Biochemist: What are the two sequences?

Structural biologist: The target is a DNA binding protein from an unclassified Caudoviricetes virus, possibly just one domain of it: MSEQTPYPQNRRLADARDDILTVHEFLDWCESQDIVLATPDDRDRLVKISEDTVTLVERSFGIDSAAVEAERRAMLESLRRPA

The starting binder is a nanobody, numbered sequentially along its chain: EVQLVESGGGLVQPGGSLRLSCAASGSTSNTILKAWYRQAPGKGRELVAGIFRSGFTNYADSVKGRFTISRDNAKNTLYLQMNSLRPEDTAVYYCAFKIVFSGSGRRELYWGQGTLVTVSS

Predicted starting complex, target first:
Amino acid sequence: MSEQTPYPQNRRLADARDDILTVHEFLDWCESQDIVLATPDDRDRLVKISEDTVTLVERSFGIDSAAVEAERRAMLESLRRPA
Amino acid sequence: EVQLVESGGGLVQPGGSLRLSCAASGSTSNTILKAWYRQAPGKGRELVAGIFRSGFTNYADSVKGRFTISRDNAKNTLYLQMNSLRPEDTAVYYCAFKIVFSGSGRRELYWGQGTLVTVSS
Repeated sequence: MSEQTPYPQNRRLADARDDILTVHEFLDWCESQDIVLATPDDRDRLVKISEDTVTLVERSFGIDSAAVEAERRAMLESLRRPA
Repeated sequence: EVQLVESGGGLVQPGGSLRLSCAASGSTSNTILKAWYRQAPGKGRELVAGIFRSGFTNYADSVKGRFTISRDNAKNTLYLQMNSLRPEDTAVYYCAFKIVFSGSGRRELYWGQGTLVTVSS
């Protein structure tokens, strides 16, 4: 019998939860100070990032936000199975 | 999903006190900031007090020393103790939670419906 969880992205998220929320506290403070994340464009001008910060933070922890959502959807679908 | 319900508003004389409550329900475990805002007639909504997940508190200068924010995590409830109330504190007070929803890609700010505080003789 397998002891592997079928939802590995959600497990990674849960394991990193406290660290992720701490980063979000810092980013919220940045927002309050009008400090934004930016990357250089082709002309070395700083352009505000287009990626939302929740996705960015999860990616920096090795977590694919789309996979997290897909796993949640799959879990909800399994609960709808007819008896 | 997330619901915030304020209570405790009312009519009070200058110098009086009120205690506001905000009962939260739904998926609130990833809240990074819980706050009270207020909006006086004809004005924008302004921050009154906030409490971060870490426990750090922040107050608007106009309420420091008179108002105290606190929370009861077991009851999922946020409070605002308002002492030495002044006519300029008259406003609709809103509870707000900033919540991180992983996978959905947003830090989202949720609001209650508001509770009216009137300070008048």

All structures and binding effects here are computed, not measured.

Biochemist: What does the site look like?

Structural biologist: It is mostly helical and rich in acids. The nanobody's CDR1 and CDR2 loops meet the target stretch from R17 to E25. CDR3 covers target L21, H24, D28 and E31, and reaches across to E58, E69 and R72.

Biochemist: What comes of changing I to F at position 32, S to K at 102 and R to S at 107?

Structural biologist: A large predicted loss against the start. Binder I32 packs against target L21, H24 and E25, S102 hydrogen-bonds to target E58, and R107 pairs with target E31. The variant has no reliable pose, and no single substitution can be blamed.

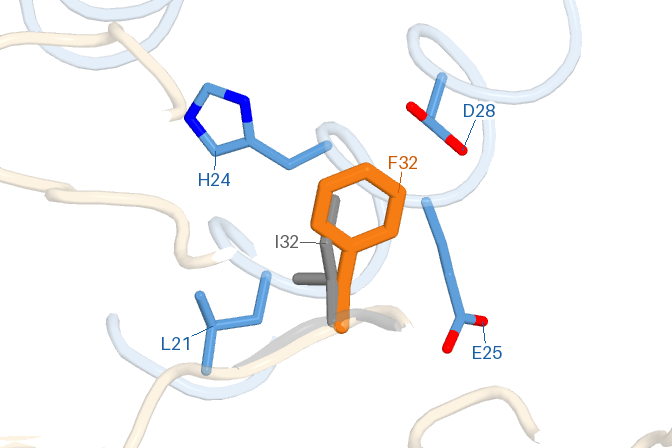
I to F at 32, laid onto the earlier pose near target L21, H24, E25 and D28, with the old side chain gray, the new orange and target residues blue. These views use one predicted model apiece and draw its polar contacts as dashes; some don't hold up in repeat predictions, and the text doesn't count them.

Biochemist: And F to P at position 101, in CDR3?

Structural biologist: Predicted affinity rises sharply. The phenylalanine only grazes target V54, whereas proline packs against it. Binder R53 also gains a hydrogen bond to target T22 and leaves the like-charged R17, though some contacts with E25 go. Proline restricts the backbone, so it may hold the loop in a useful shape. This substitution is carried forward.

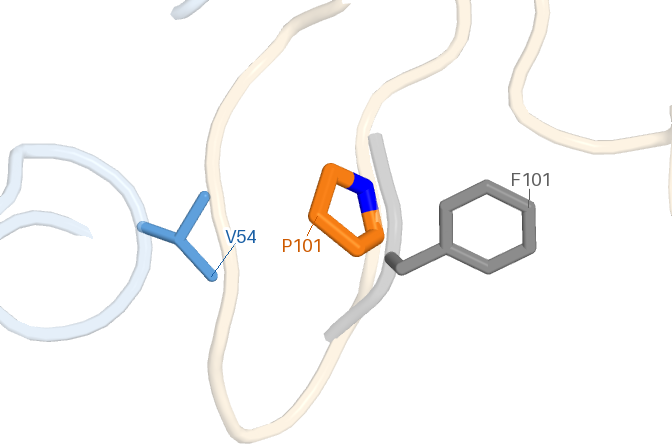
F to P at 101, with target V54.

Biochemist: How about S to G at 29, R to T at 106 and R to D at 107?

Structural biologist: That scores far below the best design so far, with no dependable pose. Binder S29 bonds to target R17 through its backbone, and R106 hardly reaches target V54. R107 forms salt bridges with target D28 and E31, so an aspartate there might be repelled, but its effect isn't isolated.

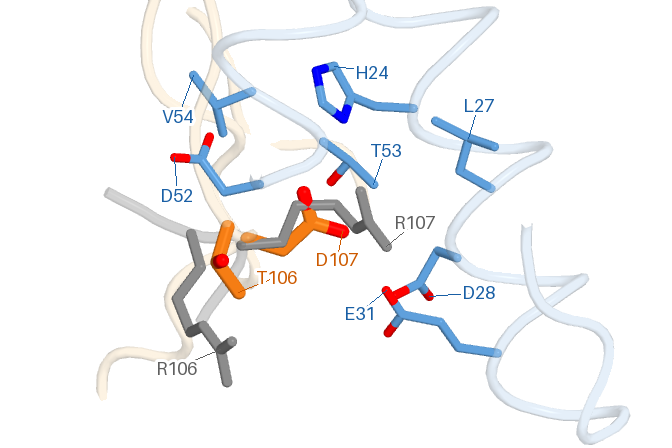
R to D at 107 and R to T at 106, laid onto the earlier pose near target H24, D28, E31 and V54.

Biochemist: Suppose R to D at 107 comes with I to E at 32 and S to N at 102?

Structural biologist: The variant is far less likely to bind, by the model, and its placement is uncertain. Binder I32 lies against target L21, E25 and D28, and S102 bonds to target R72. Adding acids at 32 and 107, facing an acidic helix, is a plausible cause.

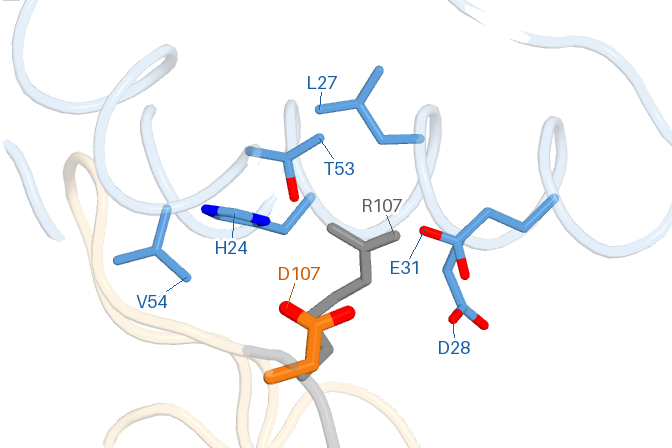
R to D at 107, laid onto the earlier pose near target H24, L27, D28 and E31.

Biochemist: What does G to R at position 105 do?

Structural biologist: It gives a large predicted loss. Like the glycine, the arginine only brushes target D52 and V54, and binder P101 stops packing on V54. In this pose the long side chain finds no partner and may disturb the loop.

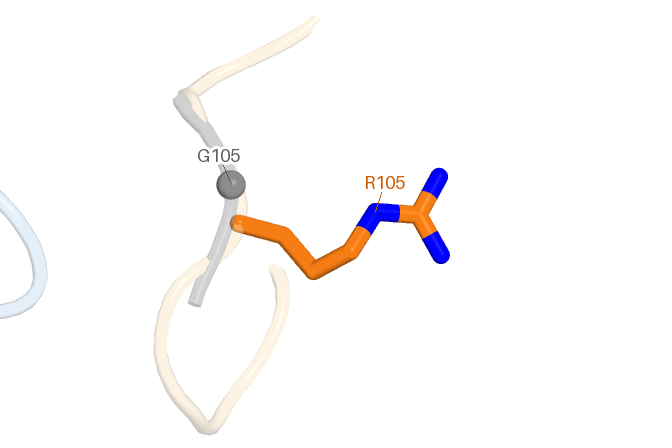
G to R at 105, with no target residue close enough to be drawn.

Biochemist: Then N to W at 30, K to H at 98 and V to M at 100?

Structural biologist: Far inferior by the score, and without a trustworthy pose. Binder N30 and V100 rest on target L21, V100 also on H24, and K98 forms a salt bridge with target D28. Crowding at L21 or the weaker charge of histidine could each contribute.

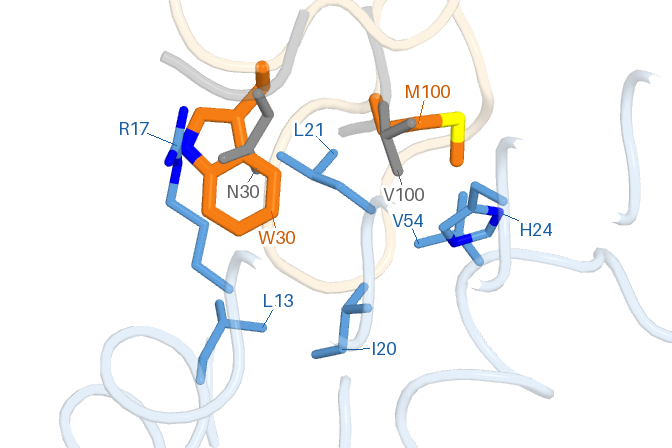
V to M at 100 and N to W at 30, near target R17, L21 and H24.

Biochemist: What about R to P at position 107 alone?

Structural biologist: Predicted affinity falls steeply, and no clear pose emerges. The arginine hydrogen-bonds to target H24 and T53, packs on L27 and pairs with D28 and E31. Proline offers neither charge nor hydrogen-bond donors, so this arrangement seems to rely on the arginine.

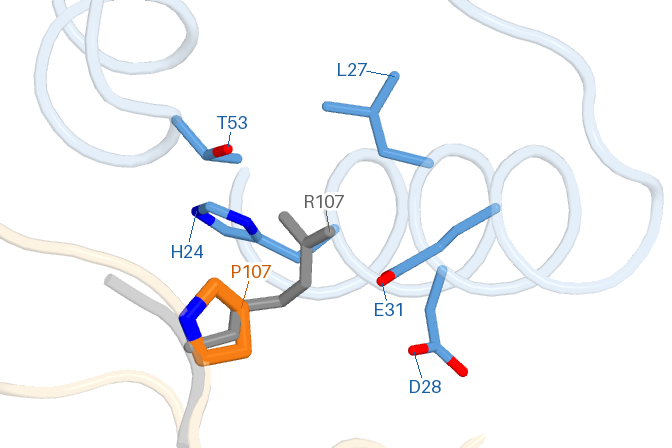
R to P at 107, with target H24, L27, D28, E31 and T53.

Biochemist: And next door, R to L at position 106?

Structural biologist: It scores far below the best design so far. Both side chains barely reach the target around V54, and binder R53 loses its packing on target E25. Those contacts hardly explain the drop, though removing positive charge near an acidic surface may matter.

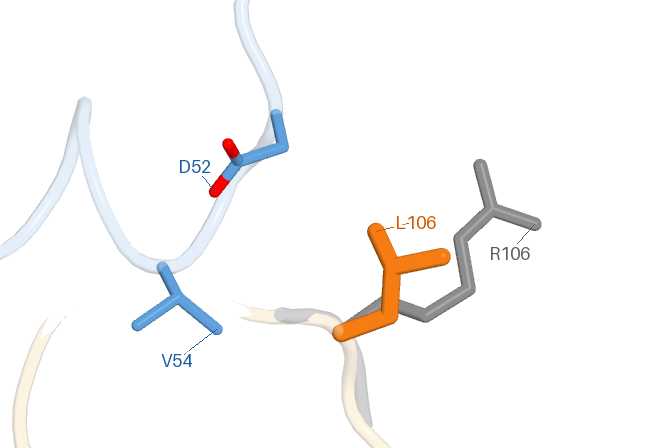
R to L at 106, with target D52 and V54.

Biochemist: How does G to S at position 105 fare?

Structural biologist: Another large predicted loss, with no settled pose. The glycine has little contact with target D52 and V54, so its value here may be the backbone angles it allows. That would fit both serine and arginine scoring poorly as lone substitutions.

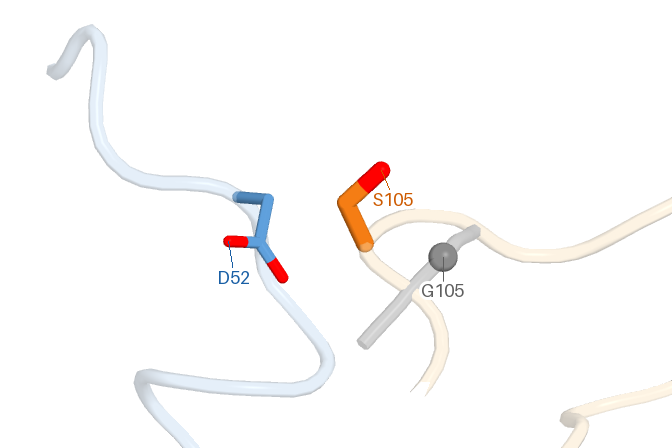
G to S at 105, with target D52.

Biochemist: What happens with N to G at 30, G to R at 105 and R to P at 107 together?

Structural biologist: A predicted gain, although two of these score badly alone. The pose shifts. Binder R105 now packs against target L13, E58 and V68 and forms salt bridges with E58 and E69, despite the like charge of R72 nearby. P107 packs on target H24 but gives up the arginine's salt bridges, while G30 scarcely touches target R17 and L21. Binder F52 settles against target E25 and W29.

The changes appear to depend on one another, perhaps because releasing the anchor at 107 lets the arginine at 105 reach another acidic patch. The share due to G30 is unknown. All three are carried forward.

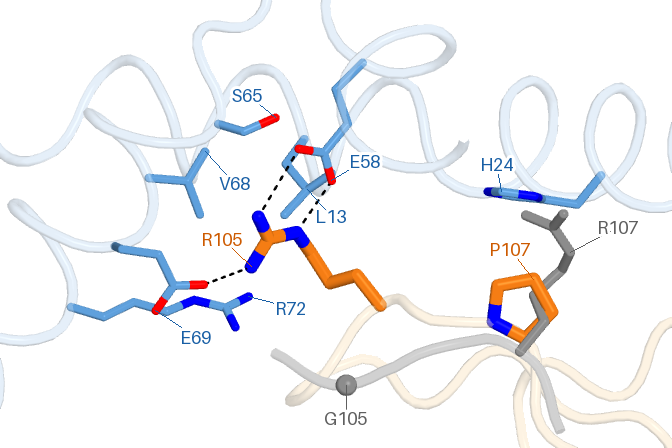
G to R at 105 and R to P at 107, with the old binder laid onto the new pose, near target L13, H24, E58, V68, E69 and R72.

Biochemist: From there, V to A at position 100?

Structural biologist: Much less likely to bind, by the model. Alanine keeps the backbone hydrogen bond to target R17 but loses valine's packing on L21 and H24. Binder R53 also leaves L21, and new contacts elsewhere don't compensate. Valine's branched side chain probably fills a central hydrophobic spot.

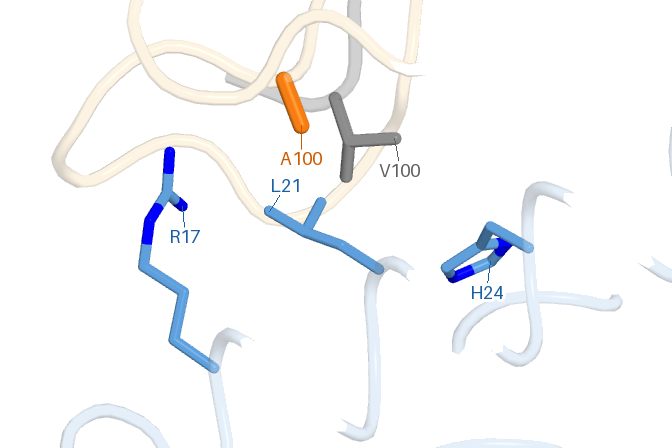
V to A at 100, with target R17, L21 and H24.

Biochemist: And S to D at position 102?

Structural biologist: The score is essentially unchanged, so serine stays. Either residue bonds to target R72 through the binder's backbone, and aspartate adds no salt bridge, which suggests the side chain matters little in this pose.

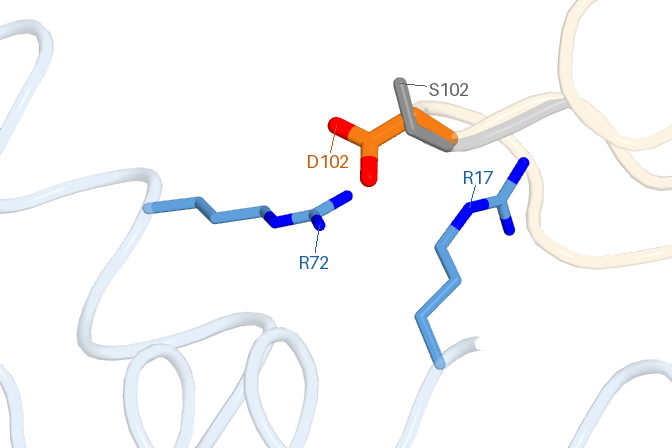
S to D at 102, with target R17 and R72.

Biochemist: What about F to G at position 52, in CDR2?

Structural biologist: That variant is superior by the score and becomes the best design so far. Phenylalanine packs on target E25 and W29, while glycine barely meets E25, so the contacts don't explain the gain. Possibly the neighboring binder residues R53 and S54 settle more easily.

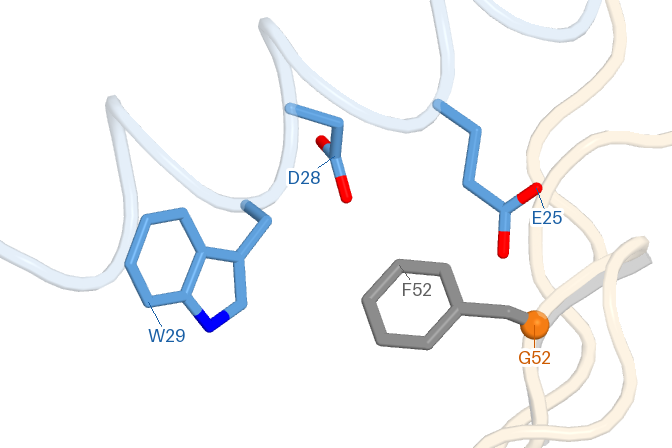
F to G at 52, with target E25, D28 and W29.

Biochemist: Does L to V at position 33 change anything?

Structural biologist: Predicted affinity holds level, and leucine is retained. Valine packs on target D28, which leucine only skims, but a nonpolar contact with an acid probably offers little.

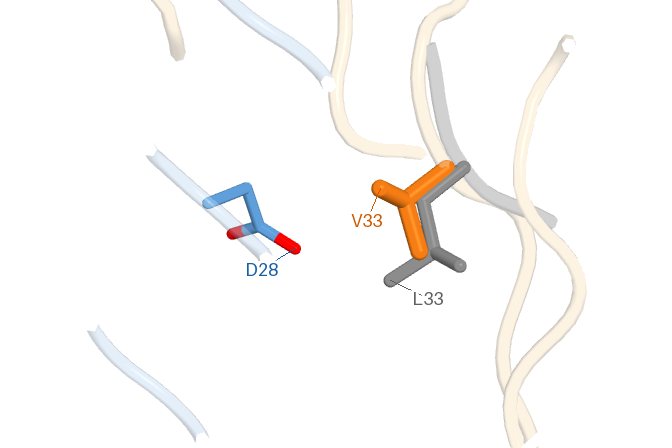
L to V at 33, with target D28.

Biochemist: And F to Y at position 56?

Structural biologist: It scores about the same, so phenylalanine remains. Tyrosine rests against target W29, where phenylalanine makes no lasting contact. An extra contact need not bring a predicted gain.

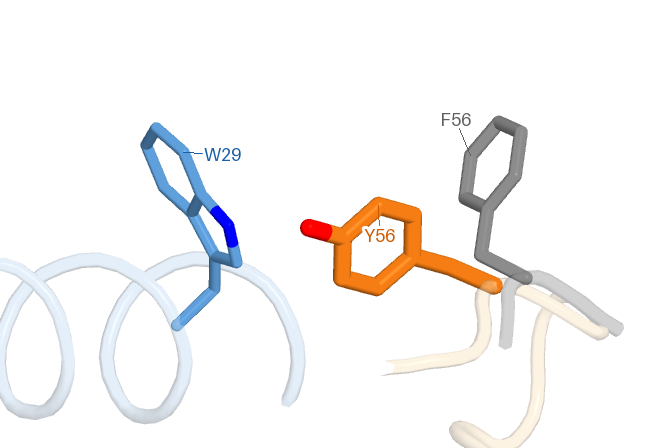
F to Y at 56, with target W29.

Biochemist: How about G to L at 30, R to N at 53 and S to W at 54?

Structural biologist: Predicted affinity falls a long way, and the pose is unresolved. Binder G30 has little contact, but R53 pairs with target D18, packs on L21 and hydrogen-bonds to T22, while S54 hydrogen-bonds to target E25. Losing that polar network or adding bulk could be responsible.

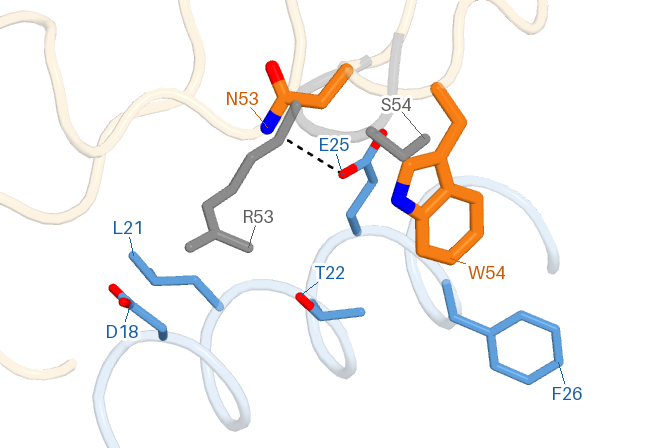
R to N at 53 and S to W at 54, with target D18, L21, T22 and E25.

Biochemist: What if position 105 goes back from R to G?

Structural biologist: That brings a large predicted loss. The salt bridges to target E58 and E69 disappear, along with the packing on L13 and V68, and binder S102 and G103 lose their backbone bonds to target R72. Glycine merely grazes target V54. This isolates the arginine's value in the present design.

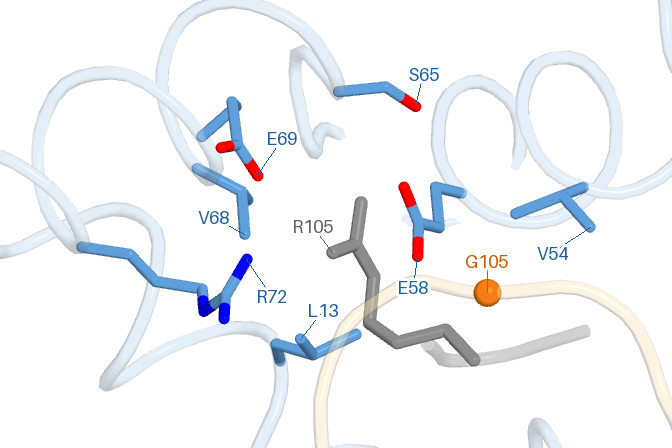
R to G at 105, with target L13, E58, V68, E69 and R72.

Biochemist: And G to R at 52, R to K at 53 and S to Q at 102?

Structural biologist: The score shows no real difference, and these aren't adopted. Binder K53 loses the arginine's bonds to target D18 and T22, but R52 packs on target E25 and W29 and forms a salt bridge with D28. Q102 keeps the backbone bond to target R72 and adds packing on R17. Gains and losses may cancel.

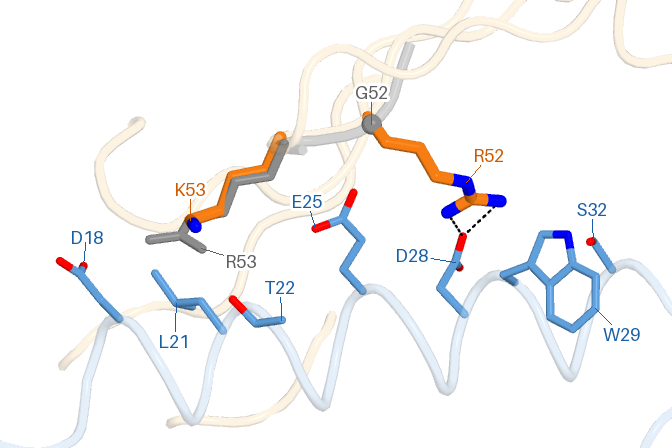
R to K at 53 and G to R at 52, with target D18, T22, E25, D28 and W29.

Biochemist: Which design comes out best overall?

Structural biologist: The one with G30, G52, P101, R105 and P107. It scores far above the start and has a confidently predicted interface: EVQLVESGGGLVQPGGSLRLSCAASGSTSGTILKAWYRQAPGKGRELVAGIGRSGFTNYADSVKGRFTISRDNAKNTLYLQMNSLRPEDTAVYYCAFKIVPSGSRRPELYWGQGTLVTVSS

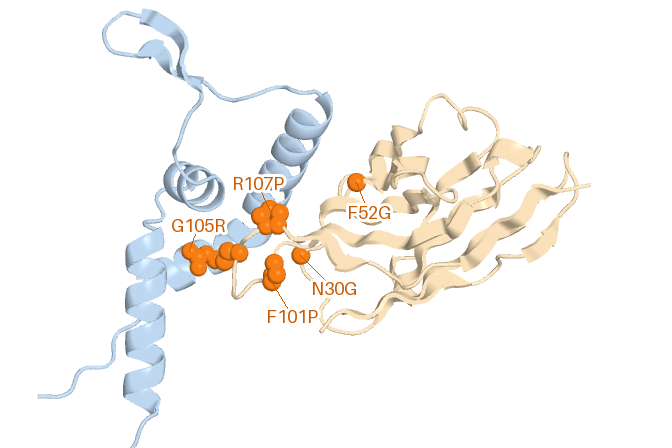
The final complex, with the target pale blue, the binder pale orange and side chains that differ from the start as orange spheres.

Biochemist: So what does this target want from a binder?

Structural biologist: The predictions favor a compact hydrophobic center ringed by positive charges. Binder V100 and I32 cover target L21 and H24. Around them, binder R53 pairs with target D18, K98 with D28, R106 with D52, and R105 with E58 and E69, while a small polar S54 bonds to target E25. Of these, V100, R105 and R106 have the support of single substitutions, R106 in the earlier pose; the rest are inferred mainly from contacts.

The predictions also favor proline at binder position 101 and glycine over phenylalanine at 52, while 33, 56 and 102 tolerate some change. They argue against shrinking V100, removing the charge at 106 and, less directly, placing acids opposite target E25, D28 and E31. Arginine at 105 and proline at 107 are favored in combination, alongside G30, so avoid introducing either alone.